Interviewer: The target is a response regulator receiver protein from Fibrisoma.

Target sequence: MLHRNCPLIYVVDDDADDTYVLSVLFEENHKDCTVRFLKDGSDLMIRLTHSLDGRLPDLILLDLHMPILSGKEILQLLACDEQLRSIPVAVMSGSDEESVVKYCFQLGAAAFISKIKSYPQLVQAVDGLMKQCLFSTAD

Starting minibinder: QDEDEEIEEILNEYSNEPGDIDRIIFVLEYYIEPAEEEIEEAKDDEEEREKLEKRYRVLKQLLESFRELRERRRERRRRNQ

A model of the two together, with the target as the first chain:
Amino acid sequence: MLHRNCPLIYVVDDDADDTYVLSVLFEENHKDCTVRFLKDGSDLMIRLTHSLDGRLPDLILLDLHMPILSGKEILQLLACDEQLRSIPVAVMSGSDEESVVKYCFQLGAAAFISKIKSYPQLVQAVDGLMKQCLFSTAD
Amino acid sequence: QDEDEEIEEILNEYSNEPGDIDRIIFVLEYYIEPAEEEIEEAKDDEEEREKLEKRYRVLKQLLESFRELRERRRERRRRNQ
């Protein structure tokens, strides 16, 4: 039985401070979501490959700069597979260099979020992302 | 960067069937190819060496996972033919 009111969100980020901020953000602003915090791309790829949550996530928030698998490399891998490619991905980075941003969108990223935002700005960015990626096909 | 361009060439070379698992496998093989050289070059930086060793262990695990998926899809197609 599908529950459209409970989106599954993966957050892939190895930084404890970033994940704490995002956990508070989702708890305060998006209580109707199930959010999984994954420390690196290995956790992401294992969950996607083994369907550990019984379904694919509805959205991935993906840190660009991680030590084991970079966000760009994860986007490249997701882009190669039809099912994985369909998952909306928002890339998060402390750098907004134009060439990196452009390449992420070329690989199919749905959005880009700069990590240097203030908390209210980050709330607004994530709220906009949620509306764009999770509810755009509802009416 | 030159590496990003090489990845794009691999993706384009195998782009005649969207979602082809072979593209994932070739990209992972490309990522793994420099493993021994990069780990050797980082011997004097224990933190970097440990990150590289973990990275390549993960990449090899992913590669094997996708090779197994490819075999399952090939077997499924044969049975359905």

Designer: All structures and binding effects here are a model's predictions, not laboratory measurements.

Interviewer: The first round is I7->H, in the binder's first helix. What happens?

Designer: The predicted effect is strongly negative. I7 rests against target Q76, whereas with histidine the model cannot place the binder reliably. A polar ring may be a poor substitute for that aliphatic contact. The starting design remains the current lead.

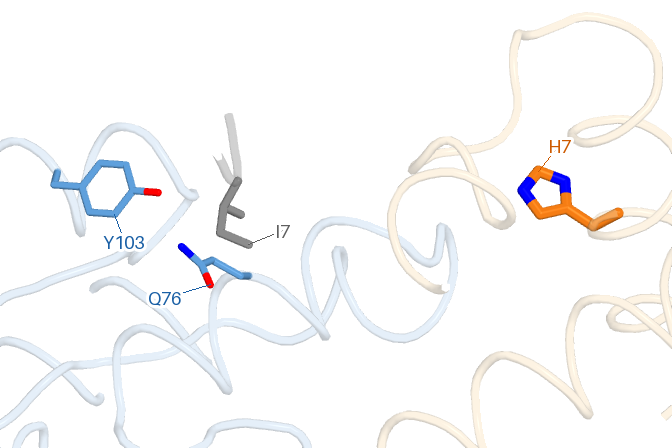
I7->H near target Q76 and Y103, overlaid on the earlier pose, with the old side chain gray, the new one orange and target residues blue. These views use one predicted model apiece and draw its polar contacts as dashes; the text goes by what most predictions agree on, which may be fewer bonds.

Interviewer: What about S65->T, in the third helix?

Designer: It ranks far lower and is dropped. Binder S65 has no consistent contact with the target, yet threonine leaves the binding mode uncertain. Its branched side chain may suit the helix less well, but the contacts offer no explanation.

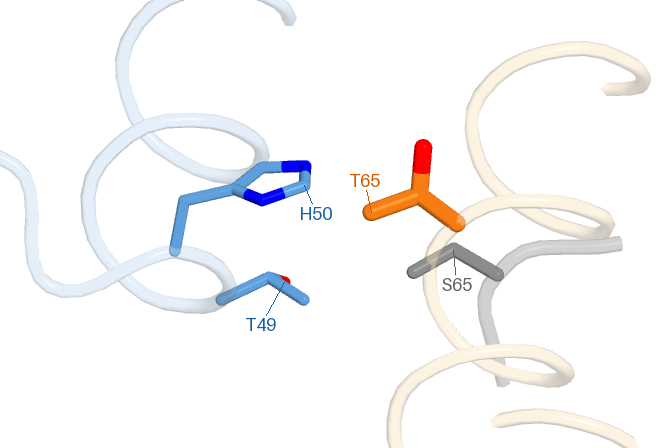
S65->T with target T49 and H50.

Interviewer: And L62->F, on the same helix?

Designer: That is computed to be highly unfavorable, so leucine stays. Binder L62 sits against target M45, and phenylalanine yields no dependable complex. Both are hydrophobic, which suggests the trouble is the ring's size or shape.

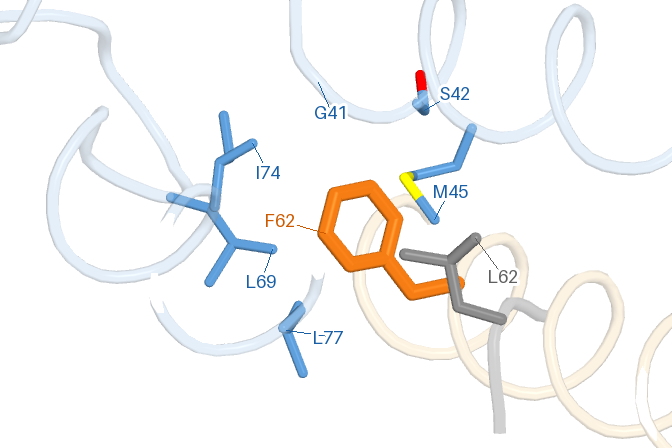
L62->F among target residues including S42, M45, L69 and L77.

Interviewer: How does I21->L fare, in the second helix?

Designer: It ranks higher and becomes the current lead. Neither residue holds a contact with the target, but binder R73 gains a hydrogen bond to the backbone of target T49. Leucine generally suits helices better than isoleucine, so the benefit may come indirectly, through the binder's own structure.

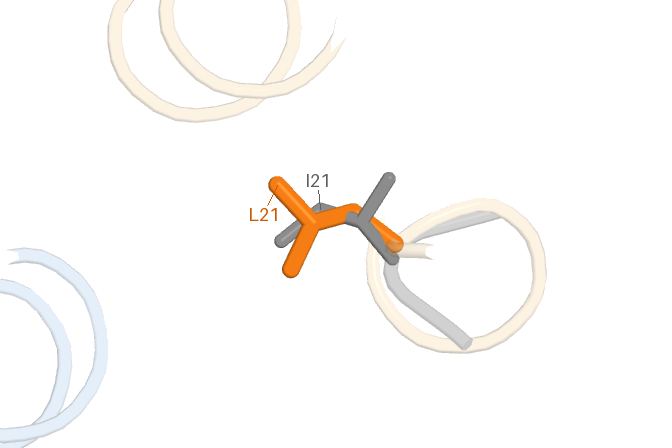
I21->L, with the old binder overlaid on the new pose and no target residue near enough to show.

Interviewer: Further along that helix, what does V27->I do?

Designer: It is expected to reduce affinity, and valine is kept. Either side chain touches target L77 and C80, but with isoleucine, binder L11 loses target A79. I infer that the added carbon nudges the neighboring helix out of position.

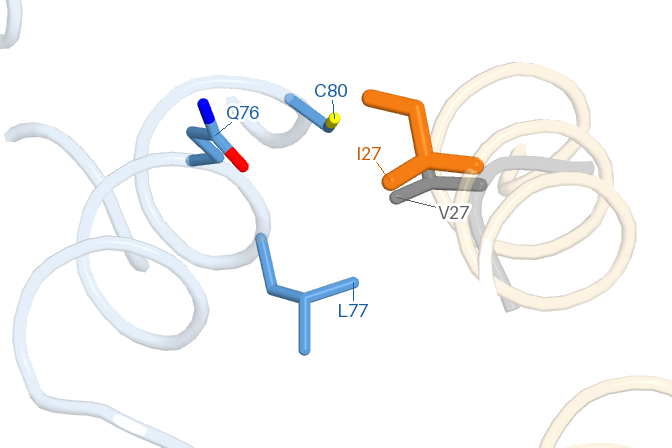
V27->I with target Q76, L77 and C80.

Interviewer: Suppose I7->R and R23->S go in together.

Designer: The pair is less likely to bind, by the model, and is discarded. Serine keeps the contact with target C80 and removes a positive charge near target R85, which could help. However, binder R7 gives up the contact with target Q76, and the pose moves. Binder D4 loses its salt bridge to target K72 and its packing on Y103, while binder L11 leaves target A79. These losses cluster on the first helix, hinting at position 7 without isolating it.

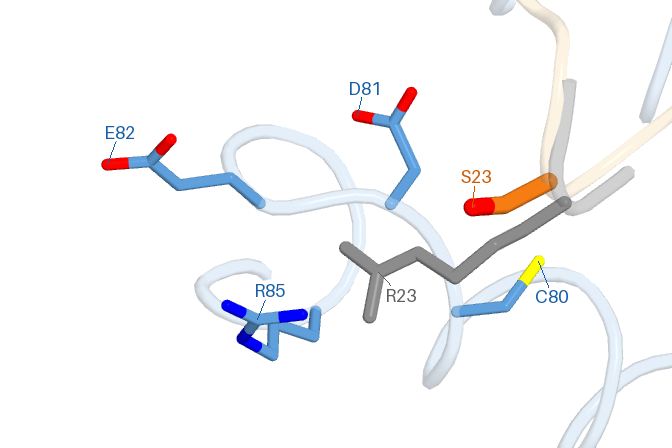
R23->S with target C80, D81, E82 and R85.

Interviewer: What comes of Y31->N with V58->S?

Designer: The predicted effect is severely negative, and the current lead stands. Binder Y31, in the second helix, lies against target L69, E73 and L77, hydrogen bonding to Q76 and the E73 backbone. Binder V58, in the third, touches target I68. With small polar residues at both sites, no reliable pose emerges. Lost hydrophobic surface is a plausible cause, though the mutations cannot be separated.

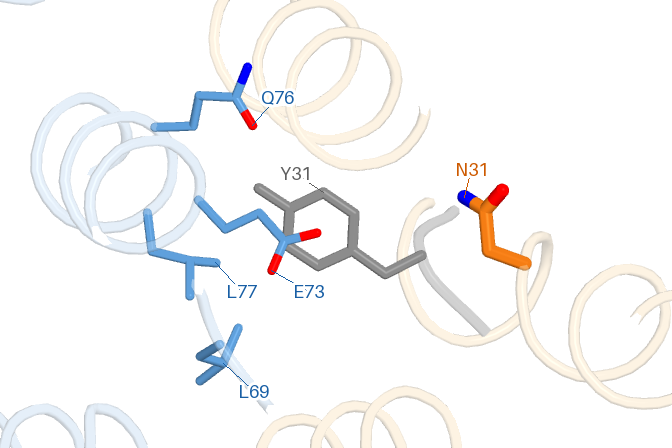
Y31->N overlaid on the earlier pose, with target L69, E73, Q76 and L77.

Interviewer: The binder has its own L69, in the third helix. What about L69->A?

Designer: The predicted effect is neutral, and it is not adopted. Leucine contacts target T49 and H50, while alanine only grazes T49 and L52. Elsewhere, binder L21 reaches target L52, binder L62 meets target M45, and binder R72 replaces R73 in bonding to the target's T49 backbone. Binder Y31 loses target L69. The gains and losses may simply cancel.

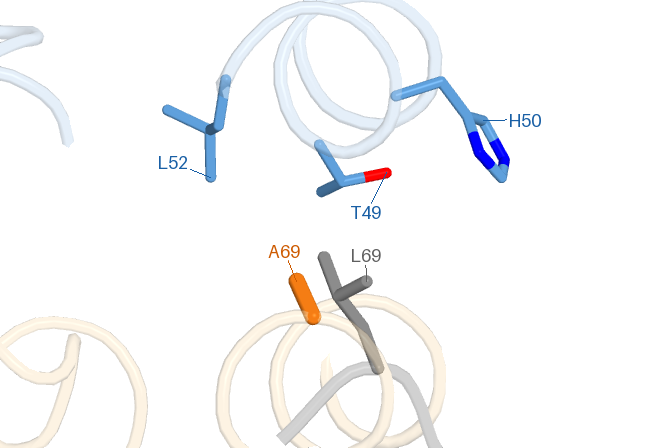
Binder L69->A with target T49, H50 and L52.

Interviewer: And L69->N at that same position?

Designer: It ranks about level with the current lead, which stays. Asparagine just brushes target T49. Since a small residue and a polar one are both tolerated, the leucine's packing probably contributes little.

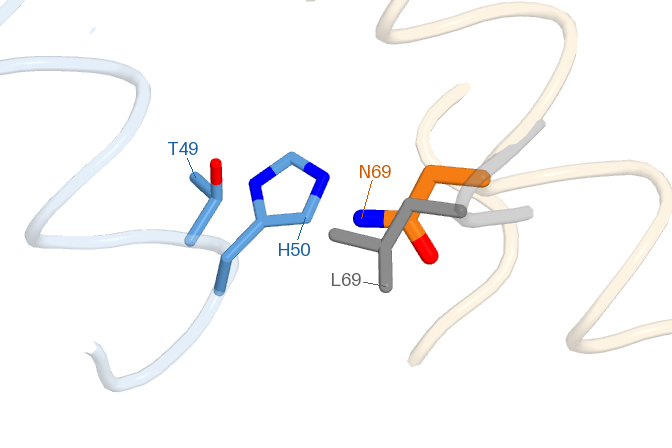
Binder L69->N with target T49 and H50.

Interviewer: How does the model treat E8->W with Y31->V?

Designer: The combination is computed to be unfavorable and is set aside. In the first helix, E8 only skims target Y103, whereas tryptophan lies against target Q76. Valine loses the tyrosine's contacts, and the binder repositions. Its L62, R72 and R73 pick up target M45, the T49 backbone and D81, respectively, but its D4, L11 and V27 let go of target Y103, A79 and L77. Valine may be too short for this site, though tryptophan could also drive the shift.

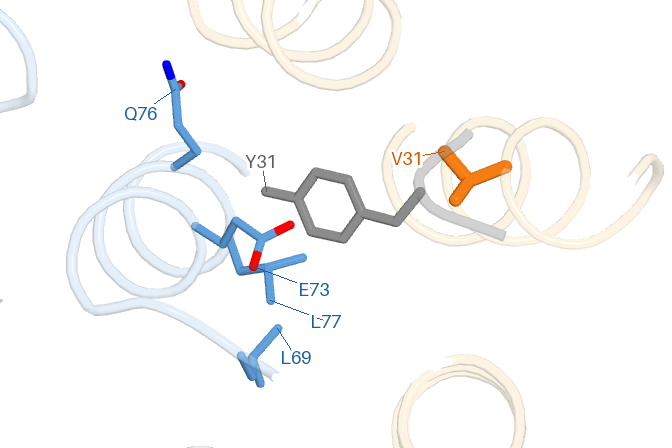
Y31->V with target L69, E73, Q76 and L77.

Interviewer: What does Y31->R do alone?

Designer: It is expected to reduce affinity sharply, so tyrosine remains. Arginine forms a salt bridge with target E73 and keeps a hydrogen bond to Q76, but abandons target L69 and L77. Binder L11, V27 and L69 also lose target A79, C80 and H50, respectively. Apparently, pairing charges cannot make up for uncovering the two leucines.

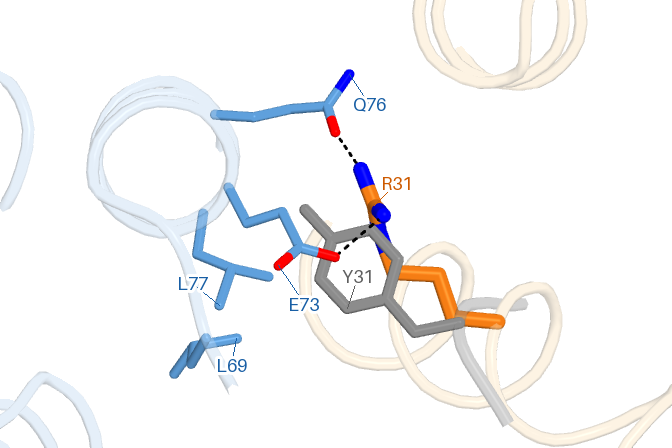
Y31->R with target L69, E73, Q76 and L77.

Interviewer: Back on the first helix, what about L11->Y?

Designer: By the model, that design is much less likely to bind, and it is rejected. Leucine nestles against target A79 and C80, while tyrosine finds no stable partner. These small target residues seem to suit a compact aliphatic neighbor better than a long ring with a polar tip.

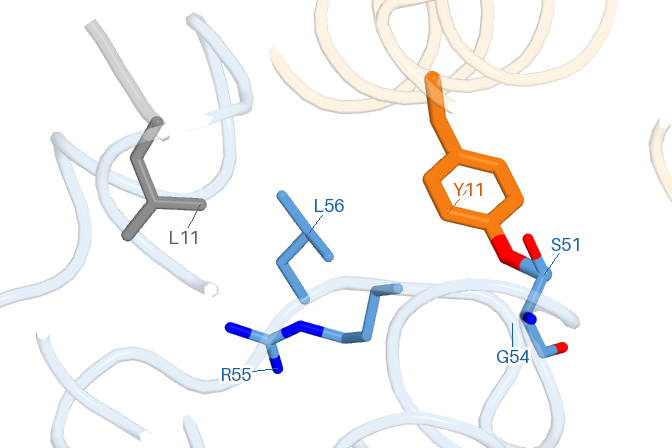
L11->Y, with the old binder overlaid on the new pose, near target S51, G54, R55 and L56.

Interviewer: What is the result of Y31->F with F66->V?

Designer: The predicted effect is positive, and both mutations enter the current lead. Phenylalanine retains the packing on target L69, E73 and L77 without tyrosine's hydrogen bonds, so those look dispensable. In the third helix, F66 lies on target M45 and T49, whereas valine hardly reaches T49. Meanwhile, binder L62 gains target M45, and binder S65 hydrogen bonds to target H50. Removing bulk may let that helix settle, but neither mutation can be credited alone.

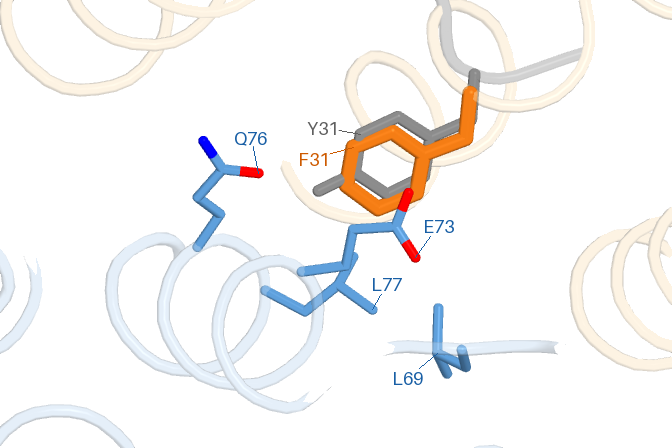
Y31->F with target L69, E73, Q76 and L77.

Interviewer: From there, how do I24->Y and V58->T perform?

Designer: Together they rank far lower and are not retained. In the second helix, I24 touches target C80, and tyrosine extends to M45, T49 and L77 as well. Threonine preserves valine's contact with target I68. The contacts alone don't explain the drop, although a large ring could crowd the interface while appearing to touch more of it.

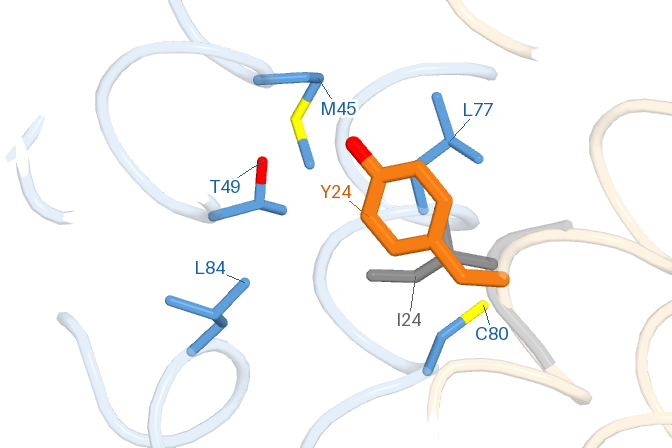
I24->Y with target M45, T49, L77, C80 and L84.

Interviewer: And V58->T paired with P18->F?

Designer: Predicted affinity is essentially unchanged, as is the current lead. Binder position 18 lies in a loop and engages the target with neither residue. Threonine, shaped much like valine, again sits against target I68. Its tolerance here points to I24->Y as the likelier problem in the previous round.

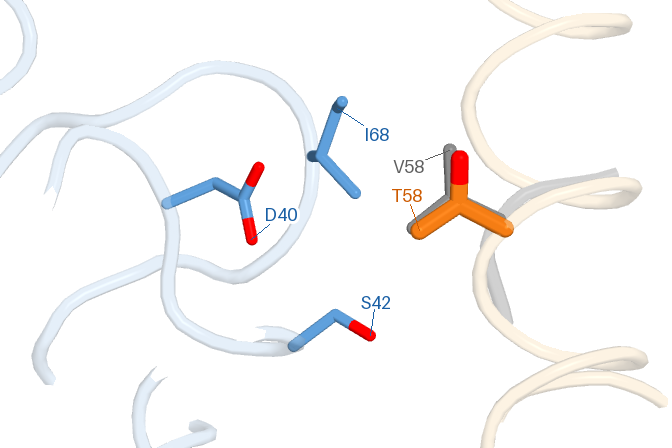
V58->T with target D40, S42 and I68.

Interviewer: What happens with F31->L and R72->Q?

Designer: They are computed to be roughly neutral and are not carried forward. Of phenylalanine's partners, target L69, E73 and L77, leucine keeps only E73. In the third helix, binder R72 has just a glancing contact with target H50, which glutamine loses. A ring at 31 therefore seems optional, at least in this pairing, if the substitute is a fairly large hydrophobe.

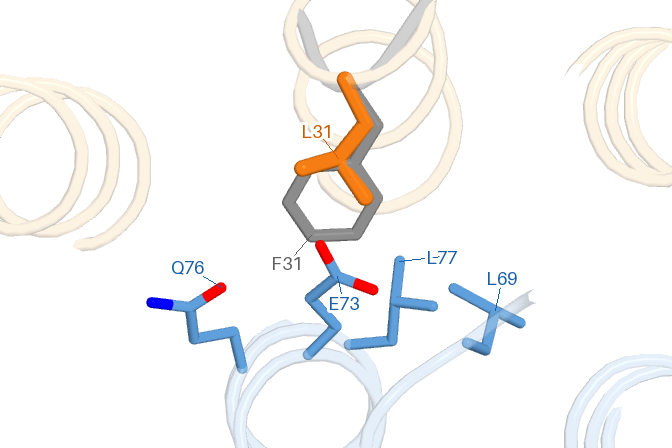
F31->L with target L69, E73, Q76 and L77.

Interviewer: How about V27->I combined with L62->M?

Designer: That is expected to reduce affinity greatly, so neither is kept. Isoleucine touches target L77 and C80 just as valine does. Binder L62 contacts target M45 and I46, and methionine adds target S42 and L69. V27->I already ranks lower alone in an earlier design, so methionine's share is uncertain, but its wider reach brings no rescue.

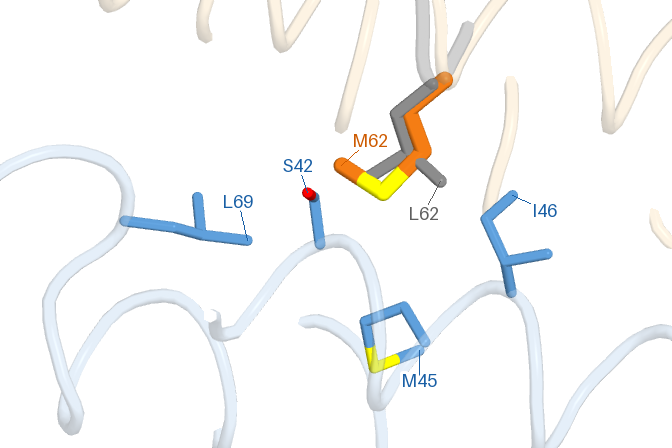
L62->M with target S42, M45, I46 and L69.

Interviewer: What do L11->I and L69->M do in the binder?

Designer: They rank about the same as the current lead, which holds. Isoleucine keeps target A79 but loses C80, and methionine keeps target H50 but loses T49. Binder E8 gains packing and a hydrogen bond with target Y103, and binder L21 reaches target T49. These conservative swaps seem to redistribute contacts with little net effect.

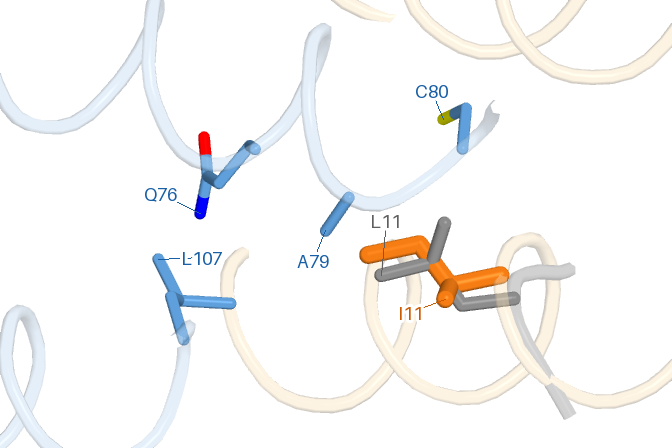
L11->I with target Q76, A79, C80 and L107.

Interviewer: And R23->Y with F31->H?

Designer: The pair is computed to be very unfavorable and is dropped. Binder R23 lies against target C80 and hydrogen bonds to its backbone, while binder F31 covers target L69, E73 and L77. With both replaced, the model settles on no trustworthy arrangement. Histidine's polarity would fit the pattern at 31, but tyrosine at 23 may also contribute.

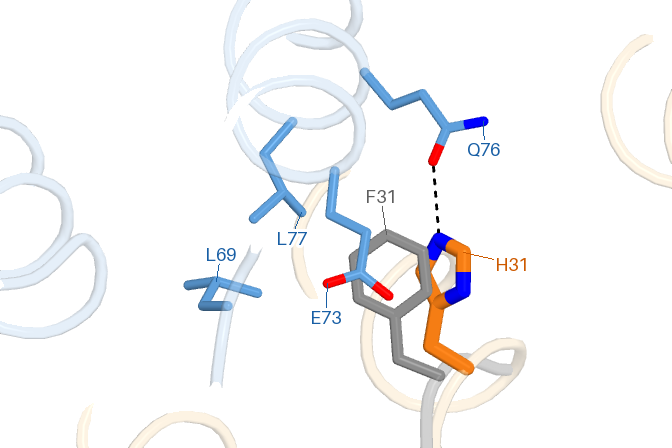
F31->H overlaid on the earlier pose, with target L69, E73, Q76 and L77.

Interviewer: Which design comes out best overall?

Designer: The one carrying I21->L, Y31->F and F66->V. It ranks far higher than the start, and its interface is predicted with confidence.

Final sequence: QDEDEEIEEILNEYSNEPGDLDRIIFVLEYFIEPAEEEIEEAKDDEEEREKLEKRYRVLKQLLESVRELRERRRERRRRNQ

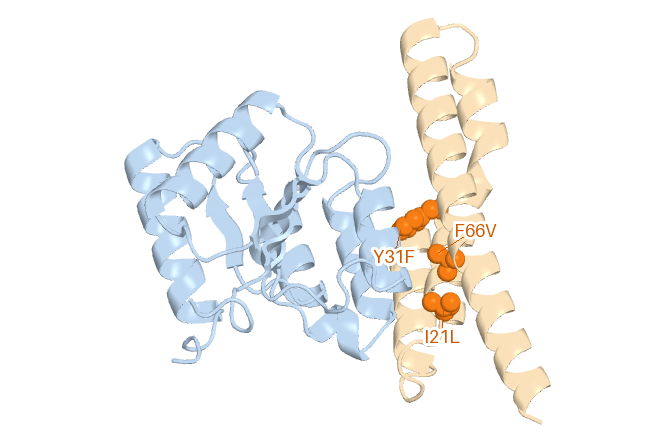
The whole final complex, with the target pale blue, the binder pale orange and side chains that differ from the start as orange spheres.

Interviewer: So what does this target want from a binder?

Designer: The predictions favor closely fitted hydrophobic side chains across three helices. On the first, that means isoleucine at 7 against target Q76, and leucine or perhaps isoleucine at 11 by target A79 and C80. On the second, binder I24, V27 and L28 cover target L77 and C80. Position 31 prefers a sizable, largely nonpolar residue, with phenylalanine in the best design. On the third, binder V58 and L59 meet target I68 and L69, while binder L62 fits target M45 and I46.

Polar contacts surround this core, though their individual worth is untested. Binder D4 pairs with target K72, binder R55 with target E73, and binder S65 with target H50, while binder R23 bonds to the target's C80 backbone. Binder position 69 is permissive, leucine at 21 seems to help indirectly, and the best design has the smaller valine at 66.

The predictions argue against aromatic rings at 11, 62 and probably 24, histidine at 7, and even an extra carbon at 27 or 65. They also disfavor a charged residue at 31, and probably short or polar ones. Above all, they favor keeping the hydrophobic core snug, since a side chain that touches more of the target can still belong to a design that ranks lower.